# Fitting a minibinder to the ParE toxin from Mesorhizobium

The surface this binder covered was a hydrophobic patch on the target's helices, bordered by arginines and running out to the edge of a strand. The target was ParE, the toxin of a type II parDE toxin-antitoxin system, and the binder was an 87-residue miniprotein.

Target sequence: MSRRVRFRPAARVDLRELYLYIADHASPAVAVAYVRRIRVACEKLEFMSRRGQPRDDLGYGIRTLPFEGRATIVYRIDDIGVQIARVFPAGRDYSSKDIPDET

Starting binder: MTEEEKKRKIEEEGERLKREIKELTELAFFQYLPPKGNIDDPDFDQNDPENYEYTEEKLKEVEKIIKRGSRWFTRRFIRKVKEILAQ

Predicted complex (target, then binder):
Amino acid sequence: MSRRVRFRPAARVDLRELYLYIADHASPAVAVAYVRRIRVACEKLEFMSRRGQPRDDLGYGIRTLPFEGRATIVYRIDDIGVQIARVFPAGRDYSSKDIPDET
Amino acid sequence: MTEEEKKRKIEEEGERLKREIKELTELAFFQYLPPKGNIDDPDFDQNDPENYEYTEEKLKEVEKIIKRGSRWFTRRFIRKVKEILAQ
């Protein structure tokens, strides 16, 4: 059974902020294309959920997957699938308190 | 460049514009509308528009994002058409 991919509210906010940043510093075209590619990479975790690096220090079932040098996808595998917890800009320091247990 | 080549290139730019506006619109709705319901429910369809809240405040934010991006894409489209026609 494939793993259902869903986006926590915090991850949706992260993607919005990433879009706005890129649209302001490059262009709407670059921003739309980049966020679309991130969403595609997230959806592929439906079939390759163990691709990211395990990060049990960040929470149960948490994994991270770097994306194109500009973002890190933080996700959790659970009994119904994959939840995208956060999408951090590359190089950002983060800890378990940045990744809510339910989001 | 032949007239047929110009026509083909302009048609390609038109398809690009359509695709970009569609992607922008989908992105704006995805990022700005809060879900109604439990996203951890196996039966929650995150692709069903009925599962999202359409408040006036959030629709204004969506409108702003779409208008700004669409204006930028349209300007580029017109610039590209002028460049093609000049060849």

The binder's first helix lay against target Arg12, Leu15, Arg16, Tyr19, Val32, Val35 and Arg36. The following loop met the target's Arg4 to Arg8 stretch, and the second helix covered Tyr19 and Ser27 to Ala29. Every structure and binding outcome here was predicted from a modelled interface, and none was measured. Each mutant was built on, and compared with, the best design so far, which I call the template.

## The two helices

Next to the starting design, the Ile65→Phe + Arg68→Lys mutant was predicted to bind better, and it became the template. Both edits sat in the second helix. Phe65 rested against target Tyr19 as Ile had, while Lys68 gave up the arginine's salt bridge to target Asp24. Binder Phe30 also gained contact with target Leu15, and Phe73 with Val32, although Leu24 lost its packing. Improved hydrophobic fit may have outweighed the lost bridge, but neither edit was tested alone.

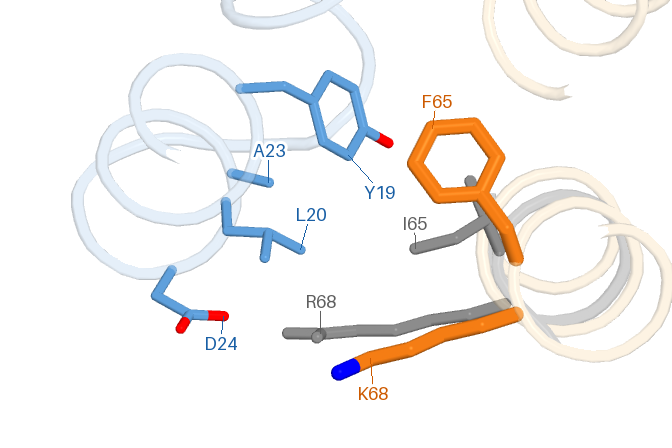
Ile65→Phe + Arg68→Lys near target Tyr19 and Asp24, with old side chains in gray, new ones in orange and target residues in blue. The close-ups each come from a single predicted structure, whose polar contacts are dashed; the text counts only contacts that most of the models share.

Incorporating Glu23→Lys + Tyr32→His into the first helix reduced predicted affinity. Lys23 kept the glutamate's contacts with target Val32 and Arg36 but put a positive charge beside that arginine. His32 still lay against target Arg16, with a smaller ring than Tyr. Either change could have been responsible, and both were dropped.

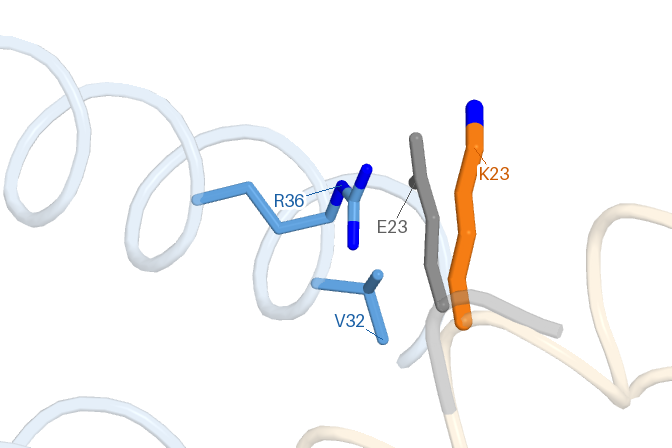
Glu23→Lys beside target Val32 and Arg36.

## The loop and its surroundings

Carrying Ile39→Val, the binder was expected to bind worse than the template. Ile39 had leaned on target Arg8, whereas the shorter valine lost that contact and made a backbone hydrogen bond to Arg4. An arginine's long stem offers useful packing surface, and Val probably could not reach it.

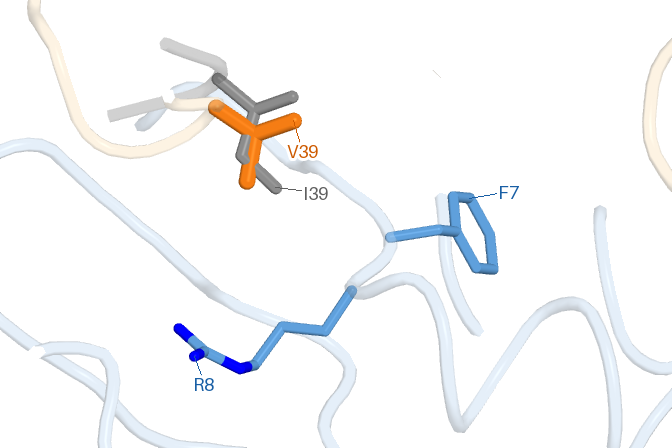
Ile39→Val near target Phe7 and Arg8.

For the Gln31→Glu + Asp40→Gln mutant, predicted binding was far worse, and no reliable bound arrangement emerged. In the template, Gln31 lay against target Arg16, and Asp40 formed salt bridges with target Arg6 and Arg8. Removing that loop charge was a plausible cause, as was placing an acid near target Leu15, but there were no trustworthy new contacts to check.

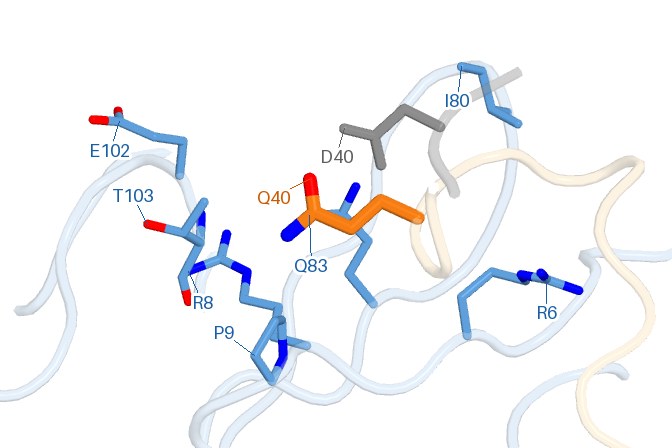
Asp40→Gln among target Arg6, Arg8, Gln83 and Glu102.

Asp40→Glu on its own weakened modelled binding. The charge was unchanged, yet both salt bridges disappeared. The longer side chain instead hydrogen-bonded to target Gln83 and pressed against the like-charged Glu102. This suggested that the site needed an acid of just the right reach.

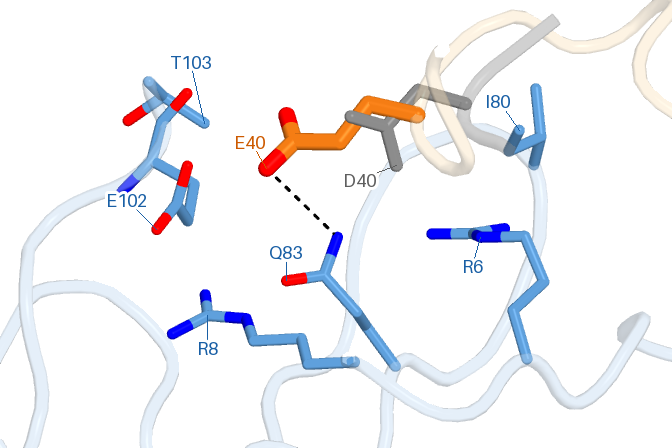
Asp40→Glu near target Arg6, Arg8, Gln83 and Glu102.

Compared with the template, the Asp45→Asn mutant was predicted to bind about equally well. Asp45 had only grazed target Arg4, and Asn had no stable partner, so this loop charge seemed to contribute little. The template kept Asp.

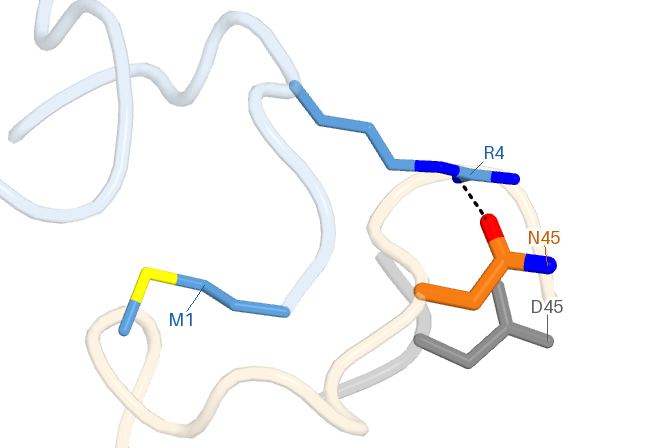
Asp45→Asn near target Met1 and Arg4.

Introducing Tyr32→Leu + Ile39→Gly lowered computed affinity. Leu32 still met target Arg16, but Gly39 had no side chain to lay on Arg8 and only skimmed Arg4 and Arg6. Binder Asp40 lost its bridge to Arg8, and Phe30 its backbone hydrogen bond to Arg12, despite some gains elsewhere. The result agreed with the valine mutant, though Leu32 may have contributed too.

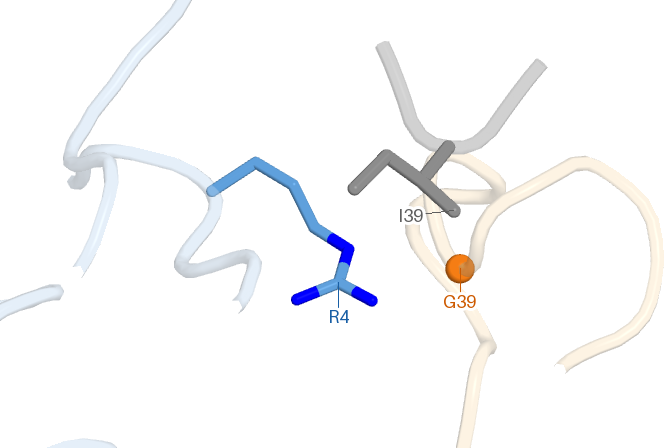
Ile39→Gly near target Arg4, with the old binder overlaid on the new pose.

With Glu20→Thr + Asp41→His, the binder was expected to bind much like the template. Both positions were peripheral: the first-helix edit lost a faint contact with target Ala29, and the loop edit gained one with Arg4. Binder Asp40 lost its Arg8 bridge but picked up contacts with Arg4 and Ile80, so gains and losses may have cancelled. Neither edit was kept.

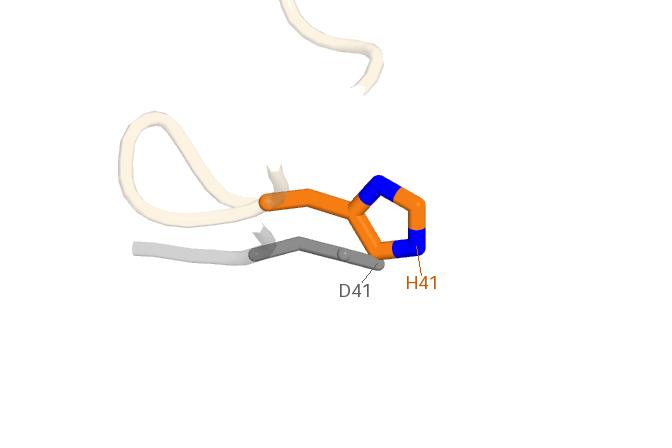
Asp41→His, with no target residue close enough to be drawn.

## The hydrophobic patch

For the Phe65→Leu mutant, the interface was predicted to bind worse. Leucine still touched target Tyr19, but the contacts of binder Phe30 with Leu15 and Phe73 with Val32 vanished, while Leu24 regained its original packing. That largely reversed the rearrangement in the first mutant, hinting that position 65 influenced how the helices settled. Phe stayed.

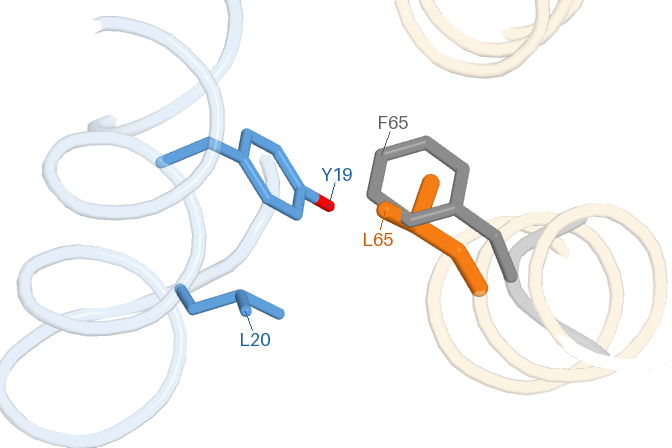
Phe65→Leu beside target Tyr19 and Leu20.

Phe73→Met in the second helix strengthened predicted binding and gave a new template. Phe had covered target Pro28, Ala29 and Val32, while Met touched only Pro28. However, binder Leu24 and Leu27 now packed against Val32, and Ile39 reached Arg6. The slimmer, more flexible side chain may have let the first helix sit more snugly.

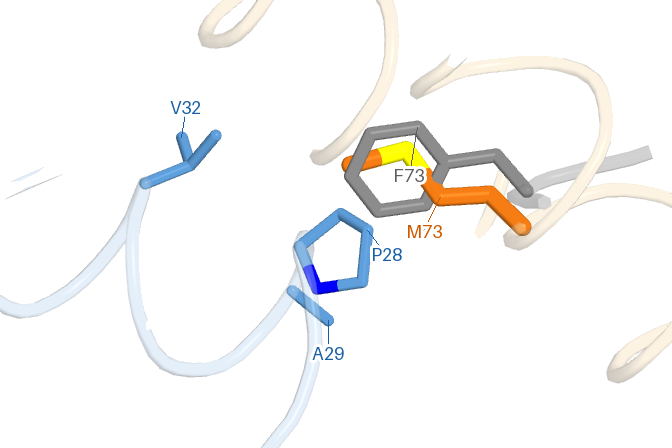
Phe73→Met near target Pro28, Ala29 and Val32.

Next to that template, the Phe30→Trp + Gln31→Leu mutant was predicted to bind better, and both first-helix edits were carried forward. Trp30 kept the contacts with target Phe7, Arg12, Leu15 and Arg39, including the backbone hydrogen bond to Arg12, while offering a larger ring. Leu31 retained Arg16 and added Leu15. Both plausibly buried more nonpolar surface, and the credit could not be divided.

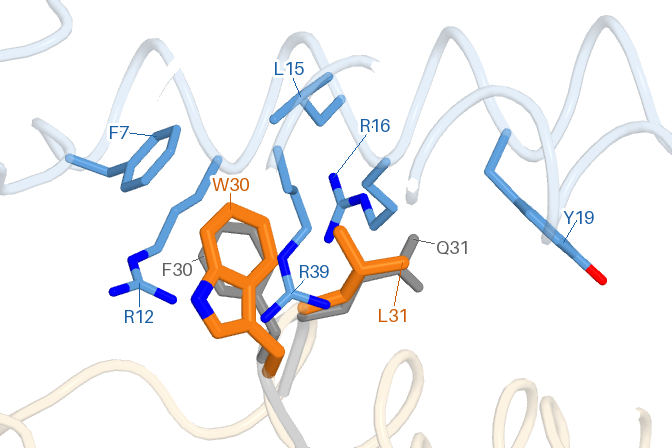
Phe30→Trp + Gln31→Leu among target Phe7, Arg12, Leu15, Arg16 and Arg39.

## The rim and the central helix contacts

Incorporating Gln46→Tyr + Trp72→Leu sharply reduced predicted affinity. In the loop, Gln46 had only brushed target Arg4 and Val5, whereas Tyr packed against Arg6 and Arg12 and hydrogen-bonded to the Phe7 backbone. In the second helix, Leu72 kept target Pro28 but lost Ser27. The whole binder shifted, parting Leu27 from target Tyr19 and Ile39 from Arg4 and Arg6. The new contacts apparently did not repay that disruption.

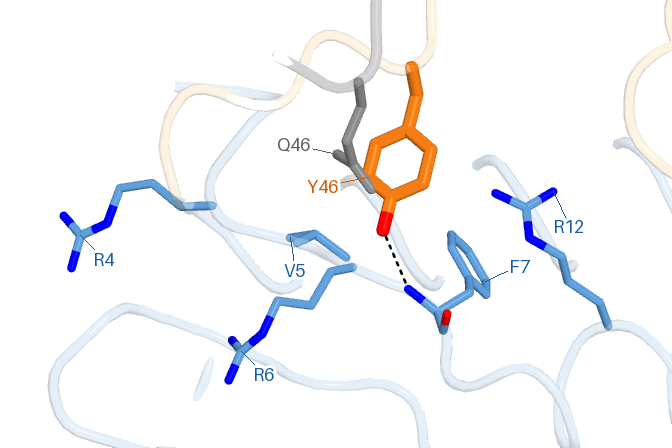
Gln46→Tyr beside target Arg6, Phe7 and Arg12.

Carrying Glu23→Lys + Phe65→Gln, the binder was expected to bind about as well as the template, which stayed unchanged. Glu23 had been only marginally in contact, and Lys23 lay against the like-charged target Arg36, but binder Glu26 formed a salt bridge with that arginine, perhaps compensating. Gln65 scarcely reached target Tyr19, while Leu31 gained a backbone hydrogen bond to Arg16. In this setting, the ring at 65 looked dispensable.

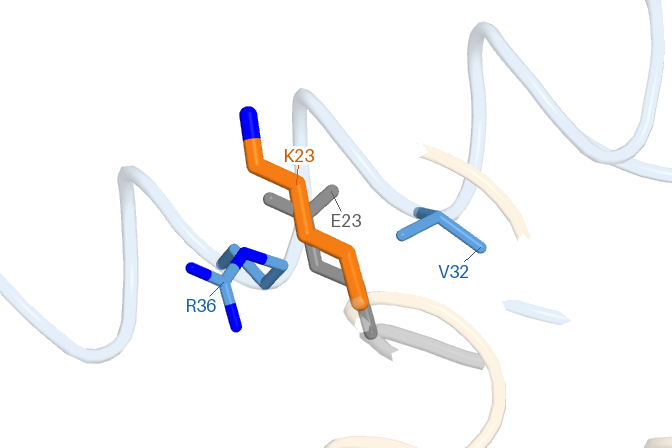
Glu23→Lys near target Val32 and Arg36.

For the Leu31→Tyr mutant, modelled binding was far worse. Tyr kept target Leu15 and Arg16, added Tyr19 and made hydrogen bonds involving the first two. Yet binder Leu27 lost Tyr19, and Ile39 again lost Arg4 and Arg6. The bulky ring probably crowded its neighbour and disturbed the fit as far away as the loop.

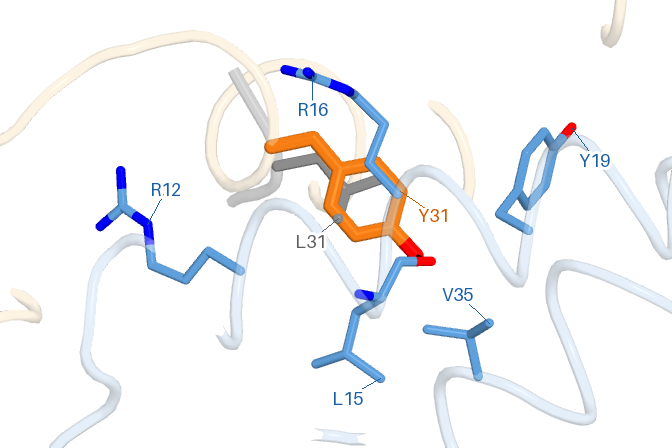
Leu31→Tyr among target Leu15, Arg16 and Tyr19.

Trp72→Thr weakened predicted binding. Like leucine before it, threonine touched target Pro28 but not Ser27, and the backbone hydrogen bonds from binder Ile39 and Asp41 to target Arg4 were lost. The broad indole seemed to cover this end of the site in a way the smaller residues could not.

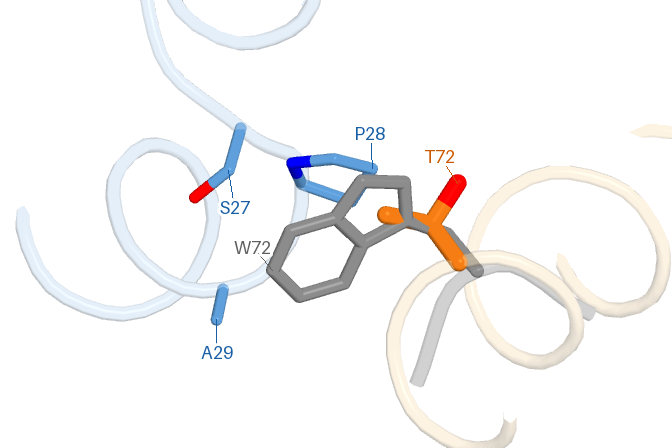
Trp72→Thr near target Ser27, Pro28 and Ala29.

Against the template, the Tyr32→Glu + Met73→Glu mutant was predicted to bind far worse, with no dependable docked structure. Tyr32 had rested on target Arg16, and Met73 on Pro28. Acids might seem suited to an arginine-rich target, but these replaced packing side chains, and the proline offered no charge to pair with. Which edit cost more remained unclear.

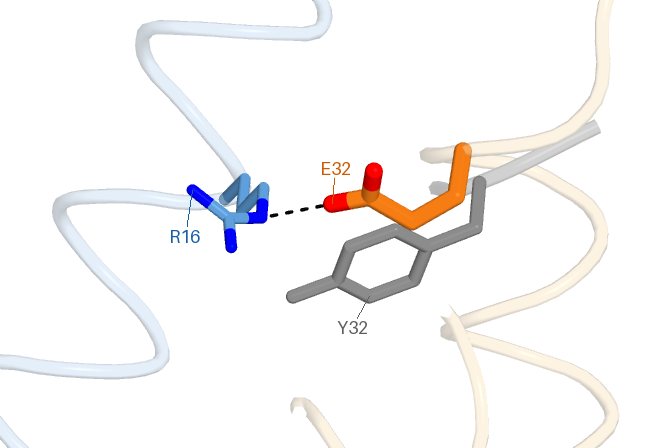
Tyr32→Glu beside target Arg16.

Introducing Leu24→Phe + Leu27→Ala into the first helix greatly lowered computed affinity. Phe24 extended from target Val32 to Tyr19 and Pro28, but Ala27 barely reached Val32, where leucine had spanned Tyr19, Val32 and Val35. The loop also lost Ile39's contacts with Arg4 and Arg6 and Asp40's bridge to Arg6. A hollow at 27, crowding at 24, or both could explain it.

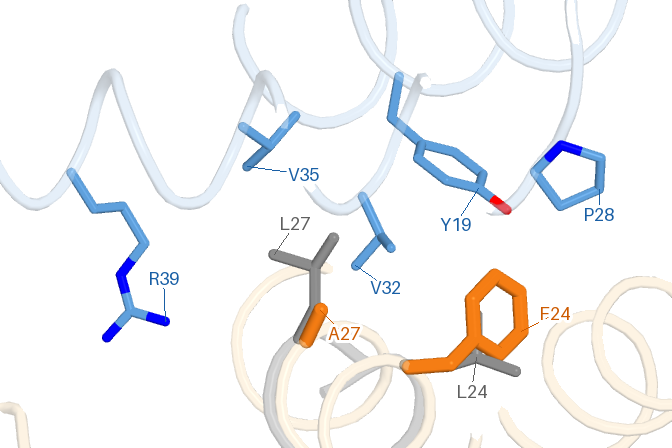
Leu24→Phe + Leu27→Ala against target Tyr19, Pro28, Val32 and Val35.

With Phe65→Arg, the binder was predicted to bind like the template, and Phe was retained. Arginine packed against target Leu20 instead of Tyr19, while binder Leu31 took up contact with Tyr19 and gained a backbone hydrogen bond to Arg16. Position 65 thus tolerated a long polar residue here. The contacts did not fully explain why leucine had fared worse on an earlier template.

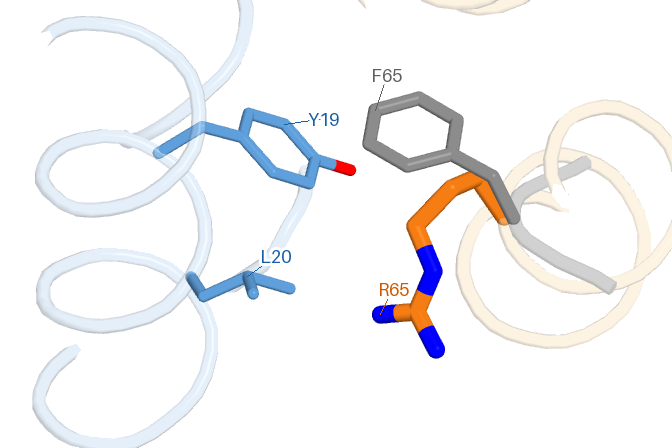
Phe65→Arg near target Tyr19 and Leu20.

## The whole interface

The best design overall carried Phe30→Trp + Gln31→Leu + Ile65→Phe + Arg68→Lys + Phe73→Met. It was predicted to bind far better than the starting binder, with a confidently modelled interface.

Final binder: MTEEEKKRKIEEEGERLKREIKELTELAFWLYLPPKGNIDDPDFDQNDPENYEYTEEKLKEVEKFIKKGSRWMTRRFIRKVKEILAQ

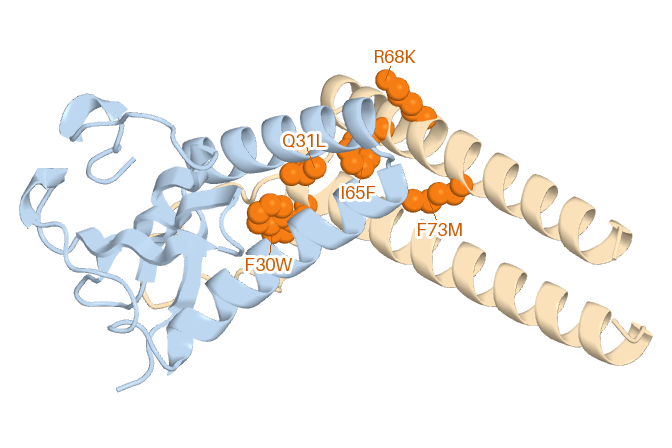
The final complex, with the target in pale blue, the binder in pale orange and the side chains that differ from the start as orange spheres.

The predictions favored a closely fitted nonpolar face on the binder's first helix. Leu24 and Leu27 covered the patch around target Val32, and Trp30 with Leu31 covered Leu15 and the surrounding arginines. Tyr32 lay on target Arg16, and every mutant replacing it did worse, though always alongside another edit. On the second helix, the models preferred a large aromatic at 72 and flexible Met at 73 over target Pro28. Position 65 was more forgiving, with Phe and Arg about equal.

In the loop, the predictions favored Ile39 for reaching the stems of target Arg6 and Arg8, and the short acid Asp40 for pairing with their charges, with backbone hydrogen bonds to Arg4 alongside. Binder positions 20, 41 and 45 tolerated the changes tried. The models argued against shrinking 39 or 72, lengthening Asp40 and putting a bulky ring at 31. Less certainly, since the edits came in pairs, they also disfavored hollowing out 27 and swapping packing residues for acids.